Substitutions in a minibinder against a bacterial SRPBCC domain-containing protein

Target sequence: MKKLHYEITINANREKVWQAITEDKNYREWTSPFNMASYFEGSWNEGNKIRFLGVDEKNNEIGGMLSLVEKSDHPSYISLKHYGQIVKGKEDTTSEEVKKWAPSYENYTLEKISDNSTRFISELDSHDEWEEMLKNSWPKALKKLKEIAER

Starting binder, 69 residues: DDDDDDEDDEKLRKLLAKLAKFLVKFEARVEEMEKNGVNSKEDREELRRLRKAIPSIQRQMLWILEQLQ

Co-folded model of the target and the binder:
Amino acid sequence: MKKLHYEITINANREKVWQAITEDKNYREWTSPFNMASYFEGSWNEGNKIRFLGVDEKNNEIGGMLSLVEKSDHPSYISLKHYGQIVKGKEDTTSEEVKKWAPSYENYTLEKISDNSTRFISELDSHDEWEEMLKNSWPKALKKLKEIAER
Amino acid sequence: DDDDDDEDDEKLRKLLAKLAKFLVKFEARVEEMEKNGVNSKEDREELRRLRKAIPSIQRQMLWILEQLQ
């Protein structure tokens, strides 16, 4: 298991970047490179469950990822623990498929560079099956996040 | 118009077609569920998920159309 690292400098303060990441409309926009209908259900507050959802093309349905907000230190840091999936309308935390990758972490760091500049860092666990998709999509997502935050 | 711009537009048109396909499919599923009623937790959750996903699909289709114009 390898960690991937993506970062971008955003010409906005950390609060603007935080809102760009976590607000429903903004989240749908910056994560669209990952899935044609990417969205979330839940709360970004520490200790809460959050579901990351989208089109499951293979099964012609909405499916996704079951996650825990393991850390949420506003406006500096988010740690997401991905522990299961939604497939065919059912939550799955125990299957052999889930055991291959769970738990896996996705962590966001917002470093203050200046009053109006933030370094956004995403670090996430990589699995062979998803690595190419992640490498193709994250640069596009970072560009969208920057655009949203700098509006 | 160079070849890179035409290739990007073609990728956008393919994505648009895929979005339209899933939009039609999901809207039809929502209509079916509303007509027949939902009787289980699983069906209620499916309906909720579809209703939330449809606006994301629609918004992304609108963005693509704006890029192609």

The site combined an exposed, largely hydrophobic patch of the target (Met36, Ala37, Tyr39, Val55, Ile62) with a charged rim (Arg28, Glu41, Arg51, Glu57). The binder's first helix lay along target Met36 and Val55 to Ile62, while its second crossed Ala37 and Tyr39. Every structure and outcome here was computed, and no binding was measured.

The first mutant combined p.Phe22Trp and p.Arg49Met. Binder Phe22 had rested against target Met36, Val55, Glu57 and Asn60, while binder Arg49 touched target Tyr39, Ile62 and Ile86, close to the like-charged Arg51. Predicted affinity fell sharply. The complex could not be modelled reliably, leaving the cause unclear.

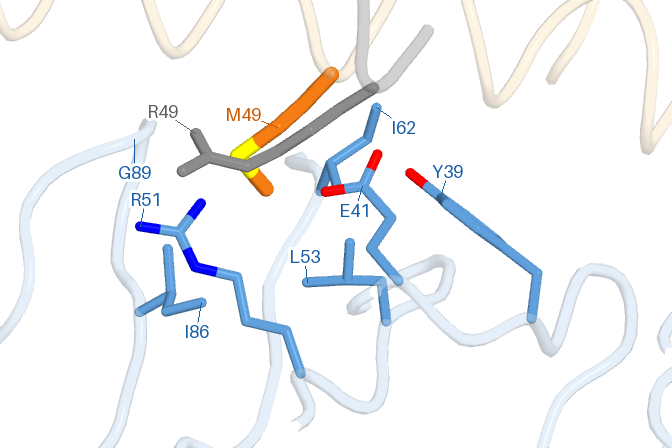
The p.Arg49Met substitution near target Tyr39, Arg51 and Ile62, with the old side chain gray, the new one orange and target residues blue. Here and below, any dashes link polar atoms that lie close in one sampled model; the description keeps to bonds found in a majority of the models.

Next, p.Phe22Trp was paired with p.Leu15Gln, at a binder position with no lasting target contact. This was a far poorer predicted binder, again without a dependable structure to explain it.

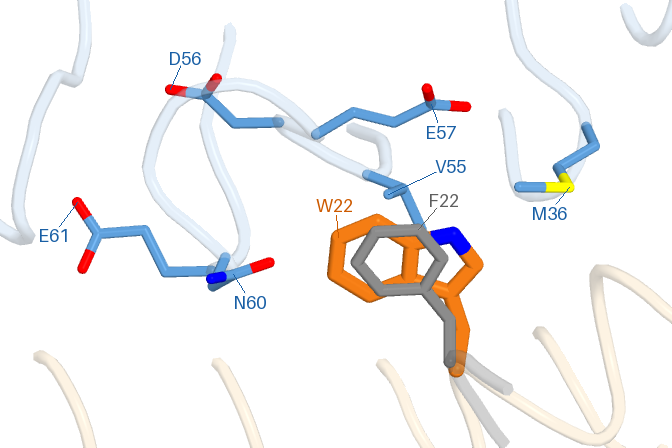
The p.Phe22Trp substitution beside target Met36, Val55, Glu57 and Asn60.

Another mutant joined p.Phe22Trp to p.Pro55Asp, replacing a proline that made no consistent target contact. The modelled interface deteriorated greatly, and the binder's placement was uncertain. The larger indole may have fitted the starting design badly, but it was never tested alone.

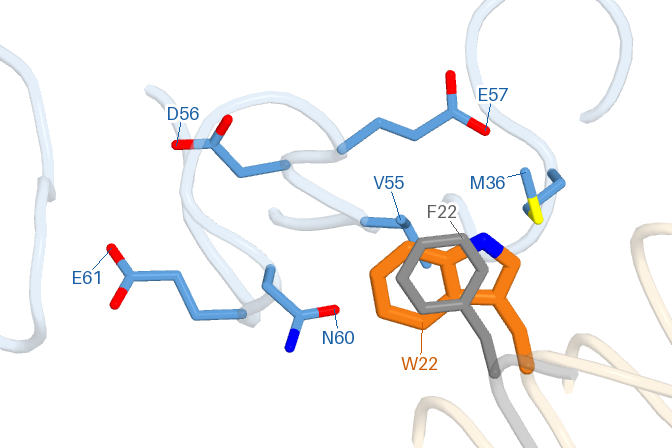
The p.Phe22Trp substitution with target Met36, Val55 and Glu57.

The substitutions p.Arg49Met and p.Lys52Gly removed the arginine near target Arg51 and a lysine that lay against target Tyr39 and formed a salt bridge with Glu41. Predicted affinity rose greatly, and this became the working design. Binder Met49 kept the backbone hydrogen bond to target Tyr39 and met Leu53 and Ile62. Binder Glu45 gained a salt bridge to target Arg51, and binder Leu50 reached target Ile62. Less charge repulsion and less bulk probably let the helix settle, outweighing the lost lysine bridge, though the two contributions could not be separated.

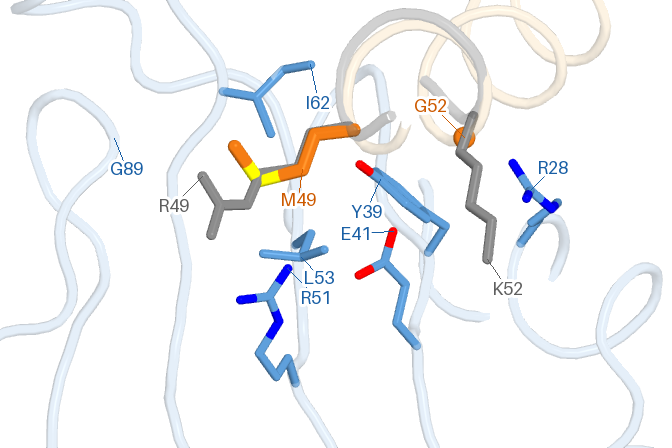
The p.Arg49Met and p.Lys52Gly substitutions among target Tyr39, Glu41, Arg51 and Leu53.

In the mutant with p.Pro55Glu and p.Trp63Leu, the old residues had only grazed target Arg28 and Lys144, respectively. Predicted affinity was essentially unchanged, and neither substitution was kept. Binder Glu55 remained marginal and Leu63 made no lasting contact, suggesting that both positions were peripheral at this stage.

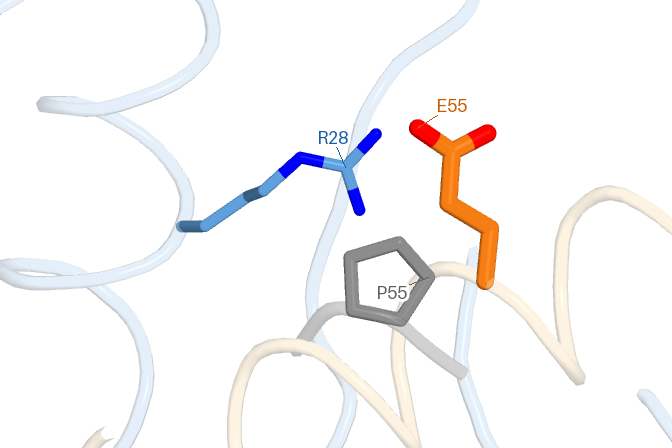
The p.Pro55Glu substitution near target Arg28.

The pair p.Ala53Leu and p.Trp63Tyr changed that same tryptophan and an alanine nestled against target Tyr39 and Ile62. The result was a much poorer predicted binder. Binder Leu53 extended to target Gly54 and Val55, but binder Phe26 lost target Val55 and binder Ile57 lost target Ala37. Tyr63 had no stable partner. Since replacing Trp63 had just been tolerated, crowding by the leucine seemed the likelier cause.

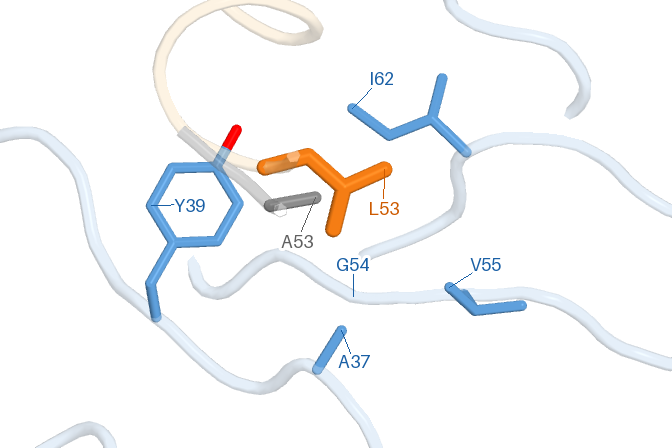
The p.Ala53Leu substitution against target Tyr39, Gly54, Val55 and Ile62.

With p.Pro55Asp and p.Arg59Asp, acids replaced the proline at the edge of target Arg28 and an arginine that faced that same positive charge. The modelled interface improved, and both were carried forward. Binder Asp59 formed salt bridges with target Lys25 and Arg28, while Asp55 stayed marginal. Binder Ser56 exchanged its hydrogen bond to target Arg28 for one to the Ala37 backbone. Turning repulsion into attraction at position 59 was the most plausible explanation.

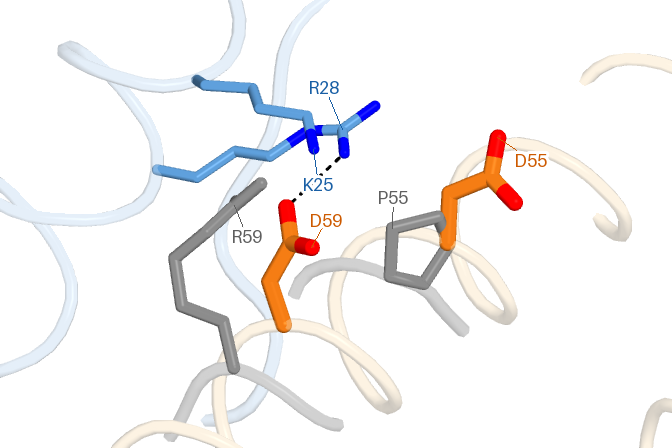
The p.Arg59Asp and p.Pro55Asp substitutions near target Lys25 and Arg28.

Both p.Leu19Pro and p.Phe26Met lay in the first helix, where the leucine touched target Met36 and the phenylalanine covered target Val55, Glu61 and Ile62. Predicted affinity dropped steeply. Binder Pro19 still met target Met36, but binder Met26 retained only target Ile62. Proline may have distorted the helix, and methionine lacked the ring's broad face.

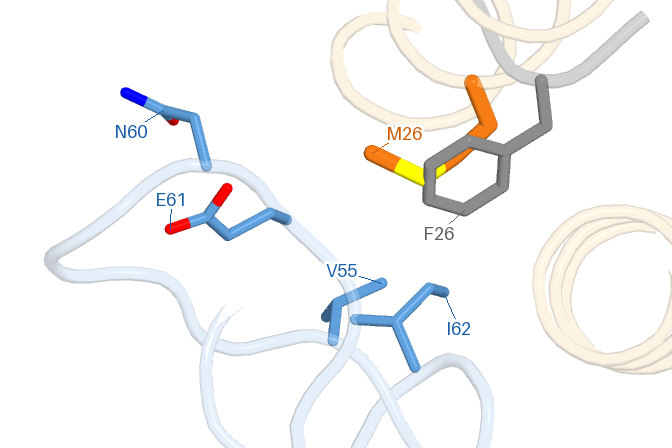
The p.Phe26Met substitution beside target Val55, Glu61 and Ile62.

The following mutant carried p.Leu19Ile, again opposite target Met36, and p.Ser56Tyr. The serine had sat among target Arg28, Ala37 and Tyr39, hydrogen bonding to the backbone of Ala37 and Ser38. The modelled interface deteriorated severely, and no trustworthy arrangement emerged. Tyrosine was probably too large for that niche, though the branched isoleucine may have contributed.

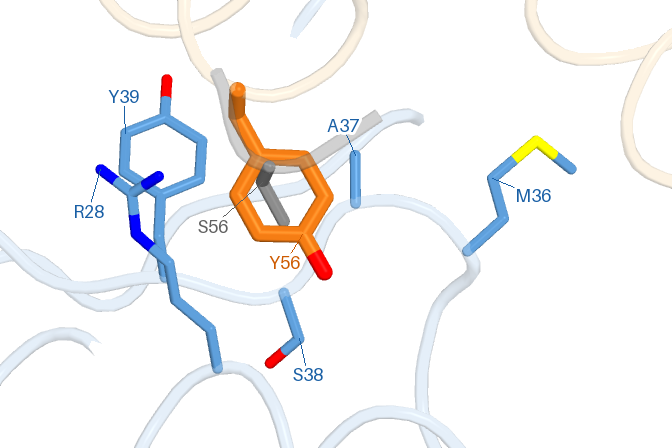
The p.Ser56Tyr substitution among target Arg28, Ala37, Ser38 and Tyr39.

Then p.Phe22Trp returned with p.Leu65Glu. The phenylalanine still touched target Met36, Val55, Glu57 and Asn60, while the leucine had no regular target partner. This was a better predicted binder and became the working design. Binder Trp22 gave up target Met36 and reached Glu61, binder Gln60 gained a hydrogen bond to the target Arg28 backbone, and Glu65 stayed clear of the interface. The earlier changes to the second helix may have made the indole easier to accommodate, but an indirect effect of Glu65 was also possible.

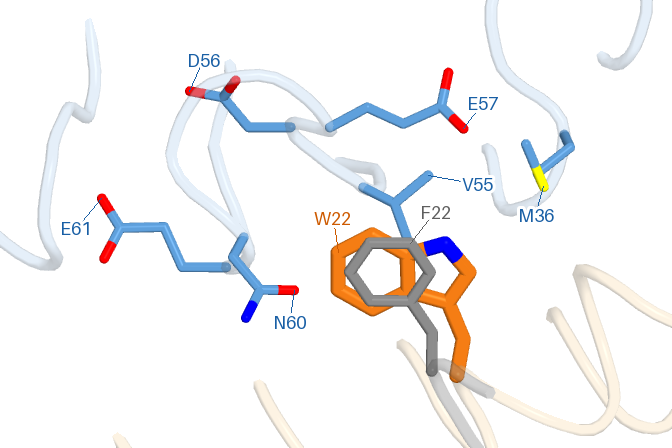
The p.Phe22Trp substitution alongside target Val55, Glu57, Asn60 and Glu61.

Phenylalanines entered through p.Leu15Phe and p.Met49Phe. By now the leucine touched target Met36, and the methionine lay against target Leu53 with its backbone bonded to Tyr39. Predicted affinity fell a long way. Binder Phe15 kept target Met36, and binder Phe49 spread onto target Glu41, Arg51, Ile62, Ile86 and Gly89. However, binder Ala53 lost target Tyr39 and binder Gln60 lost target Met36, suggesting that the added bulk displaced the second helix.

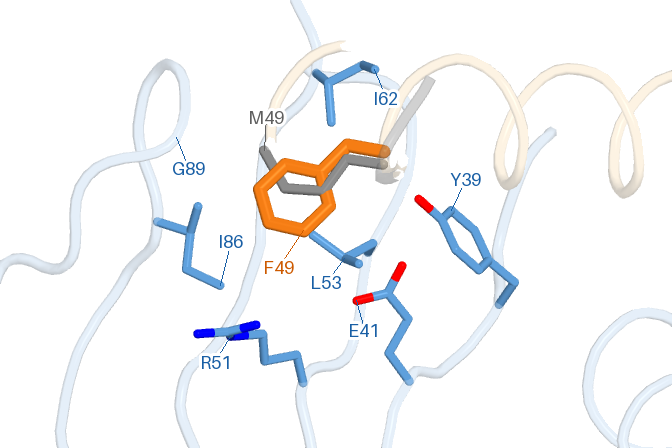
The p.Met49Phe substitution among target Glu41, Arg51, Leu53 and Ile86.

The substitutions p.Leu15Tyr and p.Leu19Asn replaced both binder leucines that leaned on target Met36. The modelled interface deteriorated markedly. Asn19 kept the contact, whereas Tyr15 lost it. More polar groups were probably a poor cover for the methionine's hydrophobic side chain.

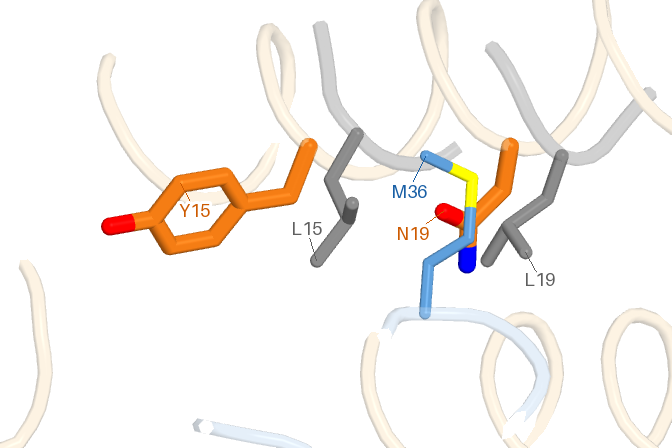
The p.Leu19Asn and p.Leu15Tyr substitutions near target Met36.

In the mutant with p.Ala53Val and p.Asp55Met, the alanine had contacted target Tyr39 and Ile62, and the aspartate had only brushed target Arg28. It proved a far poorer predicted binder. The new residues kept the same partners, but binder Ser56 and Trp63 slipped away from target Arg28. Branching at a tight position, or losing an acid near the basic rim, could have been responsible.

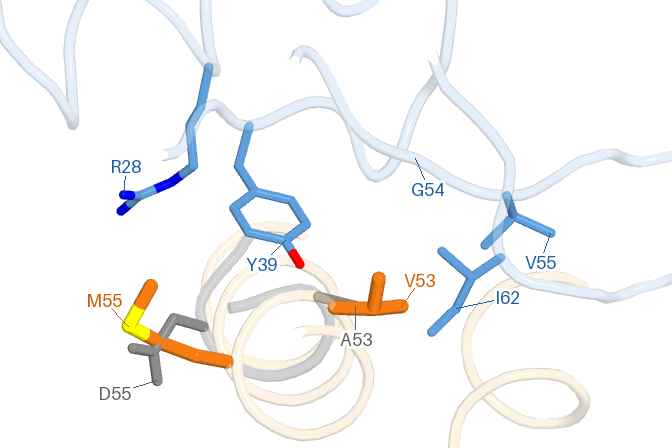
The p.Ala53Val and p.Asp55Met substitutions with target Arg28, Tyr39 and Ile62.

Next came p.Leu19Phe, opposite target Met36, and p.Arg48Tyr, replacing an arginine that formed a salt bridge with target Glu41 close to Arg51. A large fall in predicted affinity followed. Binder Tyr48 touched target Glu41 without the charge pairing. Binder Phe19 also reached target Ala37, while binder Leu15 and Gln60 lost target Met36. Both the missing bridge and crowding around the methionine were plausible causes.

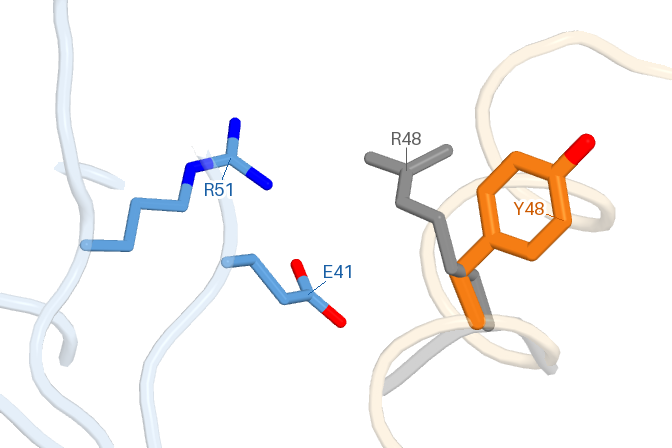
The p.Arg48Tyr substitution beside target Glu41 and Arg51.

The pair p.Ala53Ile and p.Ile57Val enlarged the residue facing target Tyr39 and Ile62 and shortened one resting on target Ala37. The modelled interface deteriorated. Binder Ile53 added contacts with target Ala37, Gly54 and Val55, while binder Val57 scarcely reached Ala37. Extra contacts at position 53 again brought no predicted gain, consistent with limited room there.

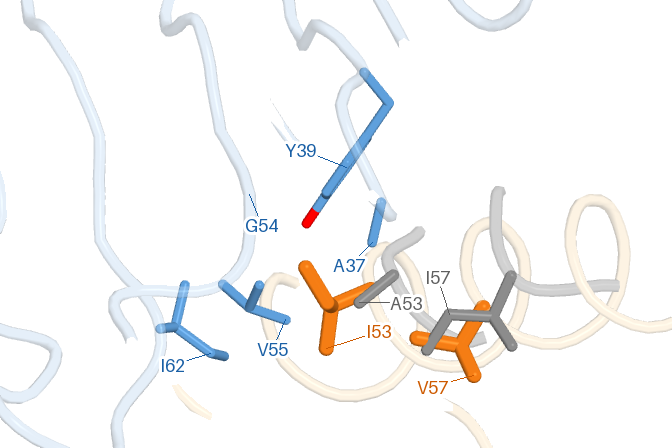
The p.Ala53Ile and p.Ile57Val substitutions near target Ala37, Tyr39, Val55 and Ile62.

With p.Met49Leu and p.Ala53Pro, the binder lost the methionine that met target Tyr39 and Leu53 and the alanine beside target Tyr39 and Ile62. Predicted affinity fell. Pro53 kept the alanine's partners, but Leu49 lost the backbone hydrogen bond and only skimmed target Glu41. The salt bridge from binder Arg48 also disappeared. Proline may have disrupted the preceding helical turn, or leucine may have fitted less well than flexible methionine.

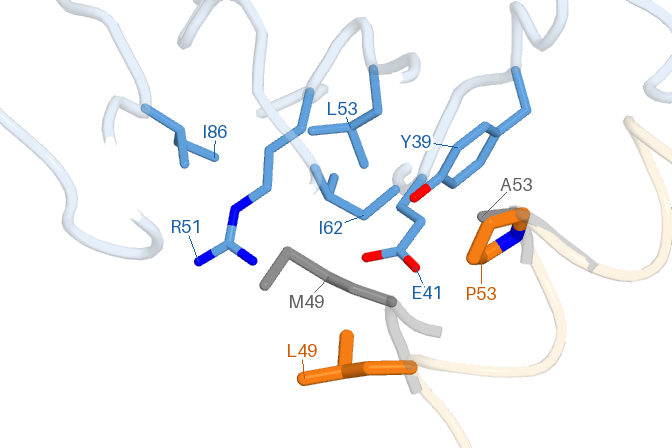
The p.Met49Leu and p.Ala53Pro substitutions with target Tyr39, Glu41, Leu53 and Ile62.

Another mutant combined p.Phe26Leu, at the ring covering target Val55 and Ile62, with p.Met49Phe, opposite target Tyr39 and Leu53. It was a poorer predicted binder. Binder Leu26 lost target Val55, as Met26 had, and Phe49 again spread toward target Arg51 and Ile86. Reduced coverage at position 26 or excess bulk at 49 could have explained the result.

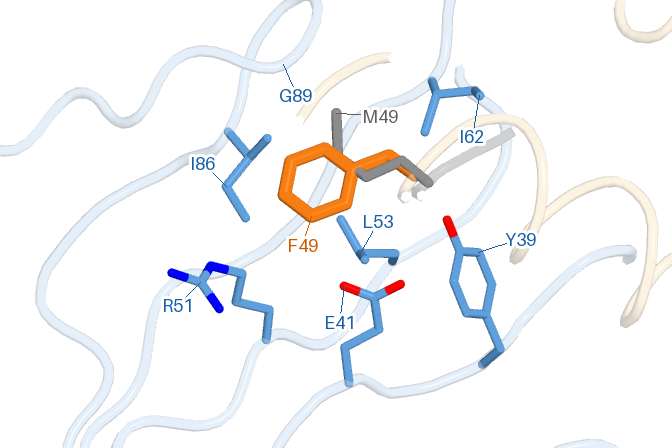
The p.Met49Phe substitution near target Arg51, Leu53, Ile86 and Gly89.

The best design overall was therefore the working design, carrying p.Phe22Trp, p.Arg49Met, p.Lys52Gly, p.Pro55Asp, p.Arg59Asp and p.Leu65Glu. It was a far better predicted binder than the start, with a confidently modelled interface.

Final binder: DDDDDDEDDEKLRKLLAKLAKWLVKFEARVEEMEKNGVNSKEDREELRMLRGAIDSIQDQMLWIEEQLQ

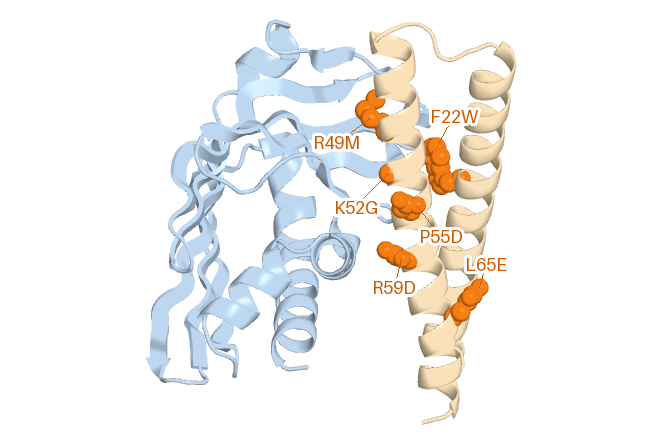
The final complex, with the target pale blue, the binder pale orange and side chains that differ from the start as orange spheres.

Although substitutions were always tested in pairs, the predictions favored a consistent pattern. On the first helix, they favored leucines at binder positions 15 and 19 against target Met36, and aromatic rings at 22 and 26 over target Val55 and its neighbors, with tryptophan at 22 accepted only in a later background. On the second helix, they favored flexible, neutral Met49 by target Leu53, small Gly52, Ala53 and Ser56 along the stretch around target Tyr39, and Ile57 against target Ala37. At the rim, they favored complementary charges, with binder Arg48 facing target Glu41 and binder Asp59 facing target Lys25 and Arg28. They disfavored mutants with larger residues at 53 or 56, phenylalanine at 49, nonaromatic residues at 26, proline at 19 or 53, or more polar groups at 15 and 19. A close, uncrowded fit with matched charges appeared to matter more than reaching additional target residues.